The target is a DUF6916 domain-containing protein from Pleioneaceae.

Target sequence: MEKFNYQTLKSMQGEKLTLKNSDDTQVELTVDEISTTQAHDDKREAFSVLLSGDKETPLAQGTYQINHQSFGEVSLFMSPNSETEYEIIINRELQE

Starting nanobody, numbered sequentially along the chain: EVQLVESGGGLVQAGGSLRLSCVASGITISGNHMAWYRQPPGNERDWVATITPRAINYADSVKGRFTVSRDNAKNTLYLQMNSLEPEDTATYYCWDITWDIWGQGTLVTVSS

The two are predicted to dock like this:
């Protein structure tokens, strides 16, 4: 989770992530866009990750295991925006 | 302070209609990614619909019966629910994804 941060994901635009649901079915989604959200400030890291997928394989909302060499494995909730676009939101306090 | 307050829920007979409102304060919702979710009694929250600047998309179970709209002048998100079925009984929640803020929910009960 620590490595799944704005700087890491910003560097990964266009790369593919591997996602697994509870049934161990694997799919790949492409990192499309990473943006800070309105909640982001000096005390809070808040960003949205948009992922794009295949229209023939629509994914339900839910918690997925998400893997990439840049951040390892994380479990995150993903919500569909469309048949081909999905969104993961991160919103956490920063420790100093 | 940022708040979302849902309203418009109630008891309705199967086949009926309701319009839910989600009024935002402390933020402007224009252009935000927003969603409706619902939680049937004793179950997890299920996705109903999402609105973004580019698209409005619906869960298959509600497609053709539910319509999301946004009134920027009133800073309000709506969910028009038509042809209601008992399976639509749930607490309905508004989620501003951009701010990651949830409303408190409004109960919809559809009787047969």
């Amino acid at each position: 989770m620590e490595k799944f941060n704005y700087q890491t994901l910003k560097s990964m635009q266009g790369e593919k992530l591997t996602l697994k649901n509870s049934d161990d079915t694997q799919v790949e989604l492409t990192v499309d866009e990473i943006s800070t959200t309105q909640a982001h400030d000096d005390k809070r890291e808040a960003f949205s990750v948009l992922l794009s997928g295949d229209k023939e394989t629509p994914l339900a909302q839910g918690t997925y295991q998400i893997n990439h060499q840049s951040f390892g494995e994380v479990s995150l909730f993903m919500s569909p925006n469309s048949e081909t676009e999905y969104e993961i939101i991160i919103n956490r306090e920063l420790q100093e | 302070e940022v708040q979302l307050v849902e309203s418009g829920g109630g008891l309705v007979q199967a086949g009926g209609s309701l319009r839910l409102s989600c009024v935002a304060s402390g933020i402007t919702i224009s252009g935000n990614h927003m969603a409706w979710y619902r939680q049937p009694p004793g179950n997890e929250r299920d996705w109903v619909a999402t609105i973004t600047p580019r698209a409005i998309n619906y869960a298959d179970s509600v497609k053709g019966r539910f319509t999301v709209s946004r009134d920027n002048a009133k800073n309000t998100l709506y969910l028009q629910m038509n042809s209601l079925e008992p399976e639509d009984t749930a607490t309905y929640y508004c989620w501003d994804i951009t701010w990651d803020i949830w409303g408190q929910g409004t109960l919809v009960t559809v009787s047969s």

All structures and binding outcomes here come from computer predictions, not from measurements.

## Step 1: T98S+W99S

In the binder's CDR3, T98 hydrogen-bonds through its backbone to target T37 and touches Q38, while W99 hydrogen-bonds to Q38 and rests against Q38 and A39. What happens when both become serine?

Prediction: The modelled interface deteriorates, and no reliable pose emerges. Small serines may cover this target loop too poorly. The starting design remains the reference.

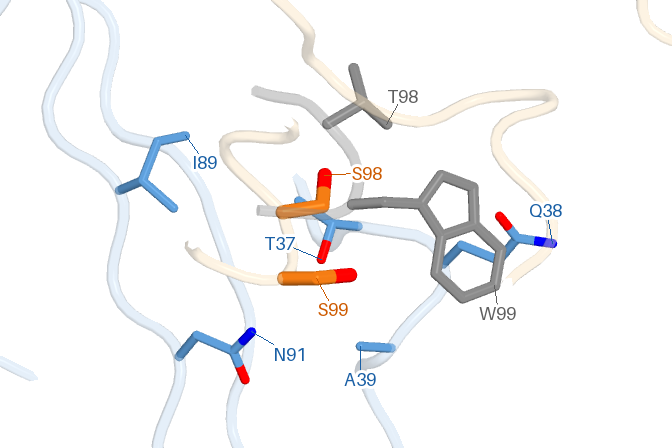
T98S+W99S near target T37, Q38 and A39, with old side chains gray, new ones orange and target residues blue. In every panel, a dashed line is a polar contact in that particular model; only those that persist from model to model count as bonds in the text.

## Step 2: N32D+I97M

Binder N32, in CDR1, hydrogen-bonds to target Q38, and I97, in CDR3, only grazes target E87 and I89. How do aspartate and methionine compare?

Prediction: The modelled interaction gets much stronger, making this the new reference. M97 packs against E87 and I89, while D32 has no lasting contact and binder W95 leaves target F77. Methionine's flexible reach may suit this strand, though the mutations' effects cannot be separated.

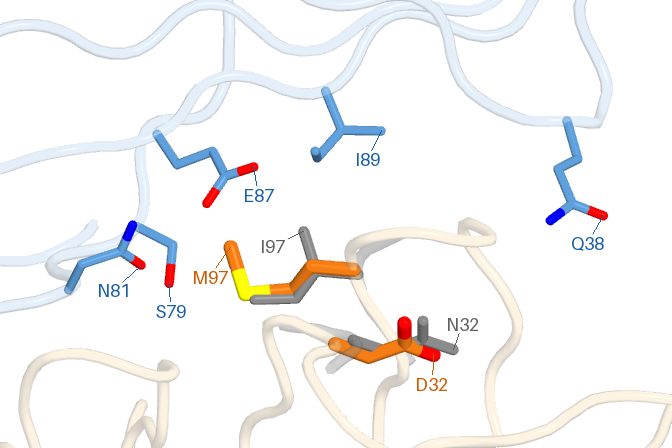
N32D+I97M with target Q38, E87 and I89.

## Step 3: N57G

In CDR2, binder N57 lies against target N81 and S82. What does removing its side chain do?

Prediction: The modelled interface improves, and G57 is carried forward. Its backbone hydrogen-bonds to that of target N81. Binder W47 gains a hydrogen bond to the target's P80 backbone, and binder R54 and K63 form salt bridges with target E33 and E83, respectively. Glycine probably lets the two backbones draw closer.

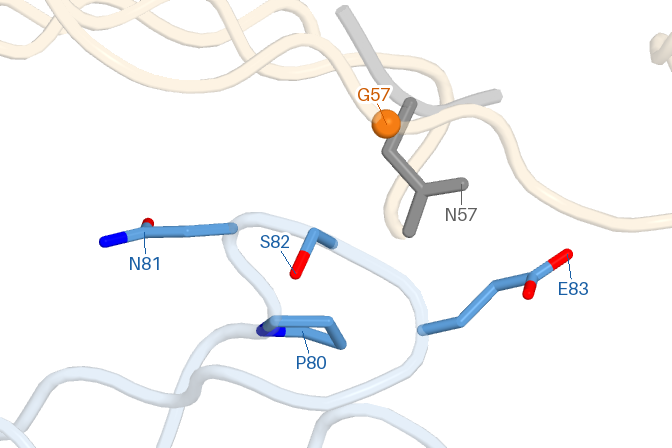
N57G beside target P80, N81, S82 and E83.

## Step 4: R54L+W99A

Binder R54, in CDR2, forms salt bridges with target E33 and E85, and W99 leans on target Q38. How do leucine and alanine fare?

Prediction: The pair underperforms badly in silico, with no dependable pose, so the reference stays. A greasy side chain beside acidic residues, the lost tryptophan surface, or both could be responsible.

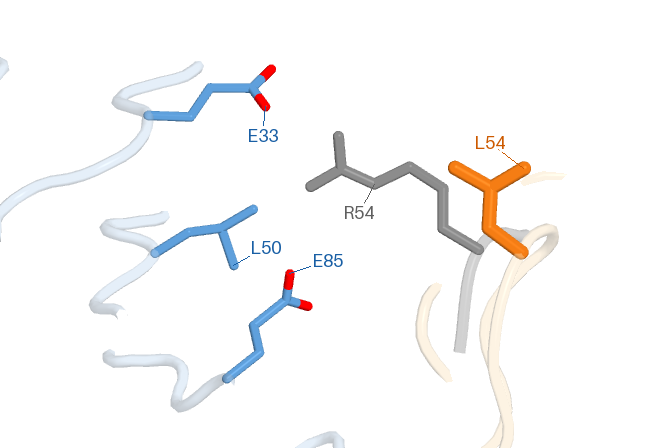
R54L, overlaid on the earlier pose, near target E33, L50 and E85.

## Step 5: W99R

Here only binder W99, which rests on target Q38, changes. What is the effect of arginine?

Prediction: The modelled interaction is about the same, and the reference keeps W99. R99 merely brushes target Q38 and N91, suggesting that an aromatic ring is not essential here.

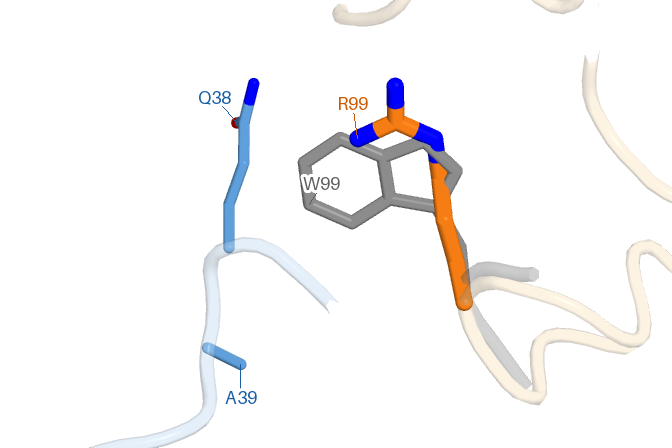
W99R near target Q38 and A39.

## Step 6: R54N

Binder R54 pairs with target E33 and E85. What follows when neutral asparagine takes its place?

Prediction: The modelled interface holds level, and the reference is unchanged. N54 makes no stable contact, so the salt bridges seem dispensable, perhaps because water competes for these charges. Their loss alone is therefore unlikely to explain step 4.

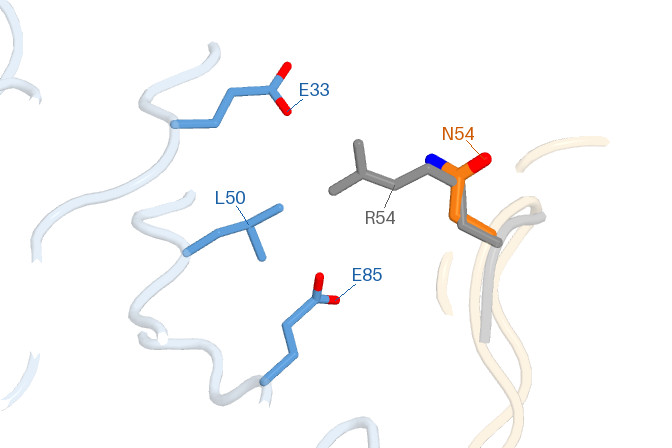
R54N with target E33, L50 and E85.

## Step 7: G57N+T98I

Binder G57 shares a backbone hydrogen bond with target N81, and T98 touches target Q38. What comes of restoring asparagine and introducing isoleucine?

Prediction: The modelled interaction gets much weaker, and neither mutation is kept. I98 still touches Q38 and hydrogen-bonds to its backbone, but N57 lies against S82 without the N81 bond. Binder D46 and W47 lose hydrogen bonds to target Q61 and P80, and binder R54 loses target E33. This largely reverses step 3, pointing toward position 57, although I98 may contribute.

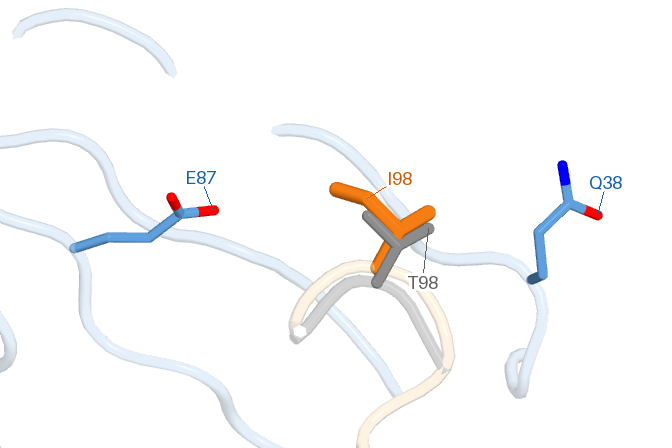
T98I near target Q38 and E87.

## Step 8: G57L+D100G

Binder G57 meets the backbone of target N81. D100, in CDR3, packs against target I89 and N91 and hydrogen-bonds to N91. What if the first gains a side chain and the second loses one?

Prediction: This is expected to hurt greatly. No convincing pose forms, and the reference stands. Leucine may crowd the target loop, while glycine cannot supply aspartate's side-chain contacts.

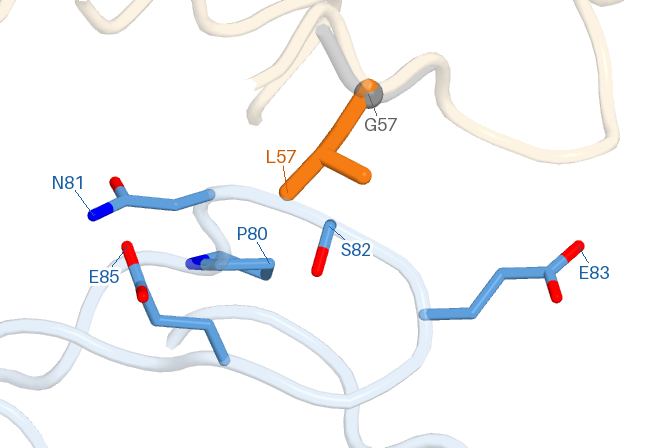
G57L, overlaid on the earlier pose, beside target P80, N81 and S82.

## Step 9: G31S+T98D

Binder G31, in CDR1, has no lasting target contact, while T98 sits against target Q38. How do serine and aspartate perform?

Prediction: The variant outperforms the reference in silico and replaces it. D98 makes backbone-to-backbone hydrogen bonds with target Q38 and A39, while S31 stays out of steady contact. Aspartate may favor a loop shape that aligns the backbones, but an indirect contribution from S31 remains possible.

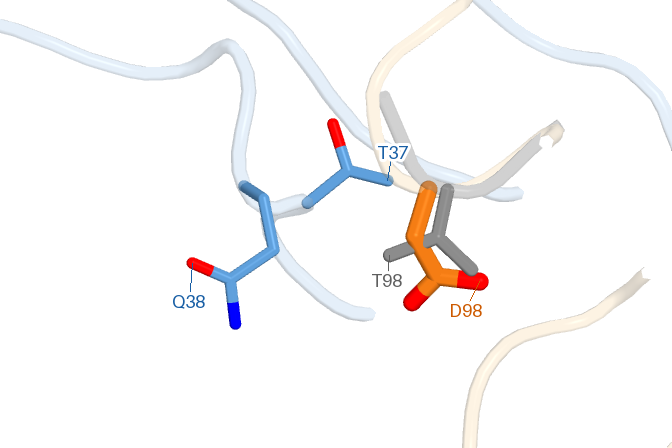
T98D beside target T37 and Q38.

## Step 10: S30G+T50P

Binder S30, in CDR1, makes no steady contact. T50, at the start of CDR2, hydrogen-bonds to the backbone of target P80 and touches N81. What do glycine and proline bring?

Prediction: The modelled interface deteriorates sharply, leaving the pose uncertain and the reference in place. Proline cannot donate a hydrogen bond, making it the likelier cause, though this pair cannot establish that.

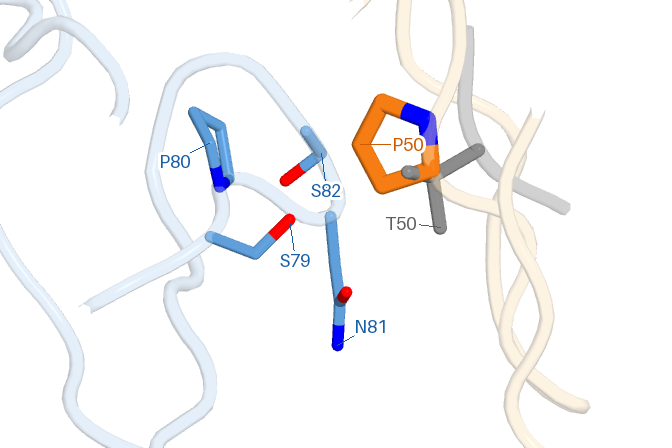
T50P, overlaid on the earlier pose, near target S79, P80 and N81.

## Step 11: T50P+D100N

Binder T50 engages target P80 and N81, while D100 engages target I89 and N91. How does proline fare alongside the swap from acid to amide?

Prediction: The modelled interaction weakens greatly, so the reference is retained. The binder shifts: P50 meets target F77, binder H33 reaches target I89, and N100 only skims target R44 and N91. Binder W47 loses its hydrogen bond to target P80, and T52 and G57 lose their hold on target N81. The new contacts apparently cannot replace that grip.

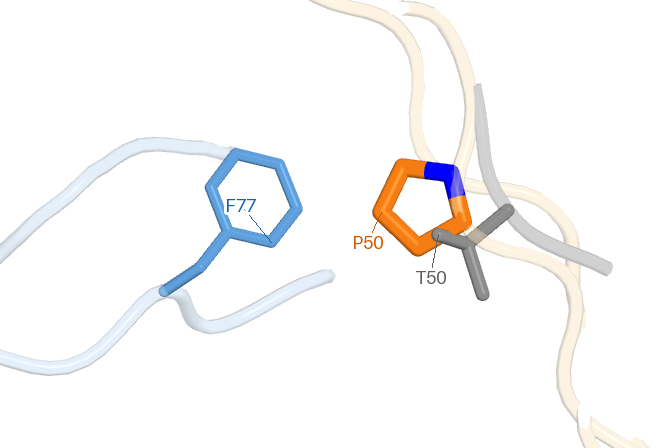
T50P near target F77, with the old binder overlaid on the new pose.

## Step 12: T50P

Binder T50, with its hydrogen bond to target P80 and contact with N81, now changes alone. What does proline do by itself?

Prediction: It underperforms by a wide margin in silico, gives no trustworthy pose and is dropped. This mutation is enough to account for the declines in steps 10 and 11. Proline removes the hydroxyl and may also distort the binder's strand.

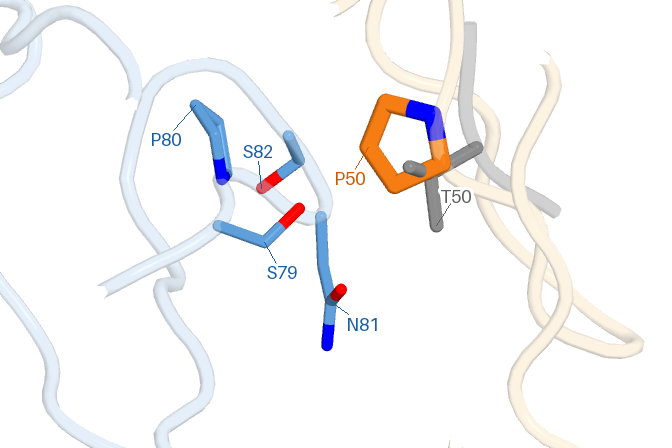
T50P alone, overlaid on the earlier pose, beside target P80, N81 and S82.

## Step 13: H33F+I56F

Binder H33, in CDR1, packs against and hydrogen-bonds to target E87. I56, in CDR2, barely reaches target N81 and S82. How do phenylalanines fit these sites?

Prediction: They are expected to hurt severely; no pose is well supported, and the reference stays. Phenylalanine cannot replace histidine's hydrogen bond to glutamate, and F56 may crowd the target loop. Neither effect is isolated.

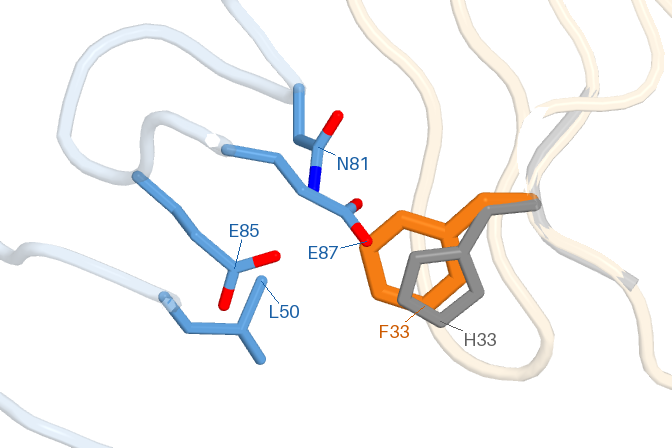
H33F, overlaid on the earlier pose, near target N81, E85 and E87.

## Step 14: S30G

Binder S30 has no regular partner on the target. What happens when glycine is the only mutation?

Prediction: The modelled interaction is essentially unchanged, and S30 is retained. G30 also makes no steady contact, which supports proline as the cause in step 10.

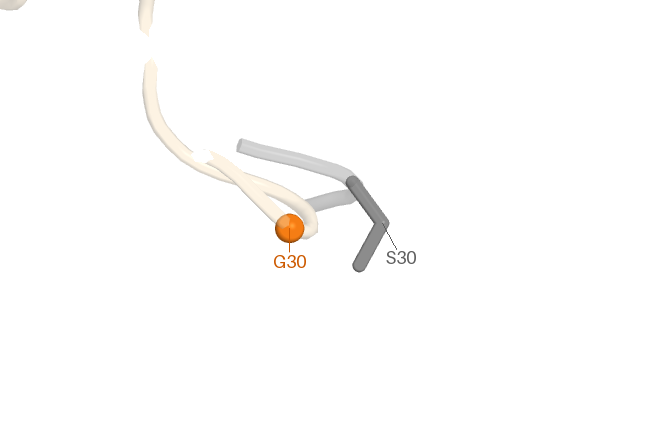
S30G, with no target residue close enough to be drawn.

## Step 15: G57Q+D100L

Binder G57 bonds to the backbone of target N81, and D100 contacts target I89 and N91. What is the result with glutamine and leucine?

Prediction: The modelled interface deteriorates steeply, with no credible pose, so both are discarded. Glutamine may obstruct the close backbone approach, and leucine's side chain cannot hydrogen-bond to N91.

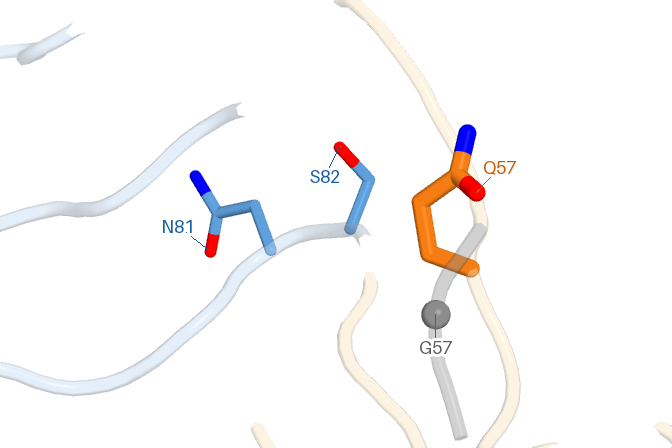
G57Q beside target N81 and S82.

## Step 16: D98Y+D100Q

Binder D98 pairs its backbone with target Q38 and A39, while D100 touches target I89 and N91 and hydrogen-bonds to the latter. What changes with larger, neutral residues?

Prediction: The modelled interaction gets weaker, and the reference holds. Y98 packs against target T37 and I89 and hydrogen-bonds through its backbone to N91. Q100 keeps only the I89 contact, and binder W99 gains target A39. The added packing seems not to compensate for the original hydrogen bonds.

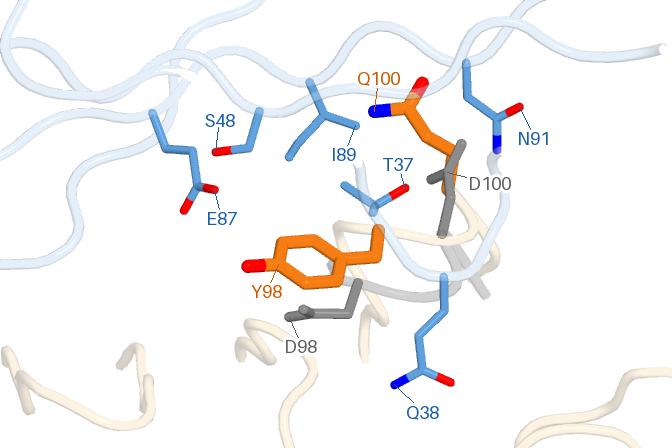
D98Y+D100Q with target T37, Q38, I89 and N91.

## Step 17: T50I+G57Y

Binder T50 and G57 hydrogen-bond to the backbone at target P80 and N81, respectively. How do isoleucine and tyrosine perform there?

Prediction: The pair falls far below the reference in silico, finds no reliable pose and is not kept. Isoleucine lacks threonine's hydroxyl, and tyrosine probably needs more room than position 57 offers.

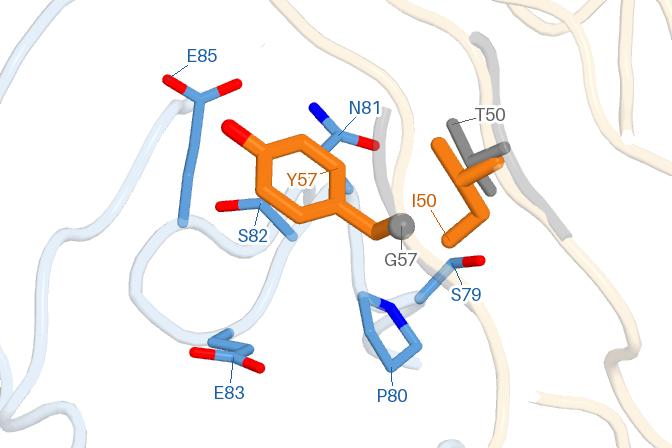
T50I+G57Y, overlaid on the earlier pose, near target P80, N81 and S82.

## What the predictions favor

The best design comes from step 9 and carries G31S+N32D+N57G+I97M+T98D. Its modelled interface is confident and far better than the starting one.

Final sequence: EVQLVESGGGLVQAGGSLRLSCVASGITISSDHMAWYRQPPGNERDWVATITPRAIGYADSVKGRFTVSRDNAKNTLYLQMNSLEPEDTATYYCWDMDWDIWGQGTLVTVSS

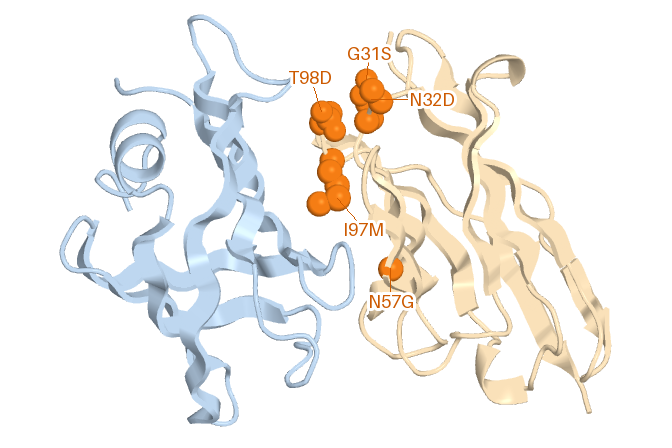
The whole final complex, with the target pale blue, the binder pale orange and side chains that differ from the start as orange spheres.

The predictions favor a close fit to the target's backbone at P80 and N81. Glycine at binder position 57 allows this, and threonine at 50 offers a small hydrogen-bond donor. Binder framework residues surround the site, though none was varied: aromatic Y37 meets target F77 and S79, W47 meets P80 and Q61, D46 bonds to Q61, and positively charged K63 pairs with E83.

Along the target's E87 to N91 strand, the favored binder has hydrogen-bonding H33, flexible, hydrophobic M97, aromatic W95 and acidic D100, with D98 pairing its backbone with target Q38 and A39 nearby. Evidence for H33, M97, D98 and D100 comes only from paired mutations, and W95 is untested. Binder positions 30, 54 and 99 tolerate glycine, asparagine and arginine, respectively.

The clearest things to avoid are proline at binder position 50 and a side chain at 57. More tentatively, the predictions disfavor very small residues at 99, replacing D100, and trading the hydrogen-bonding groups at 33 and 50 for hydrophobic bulk.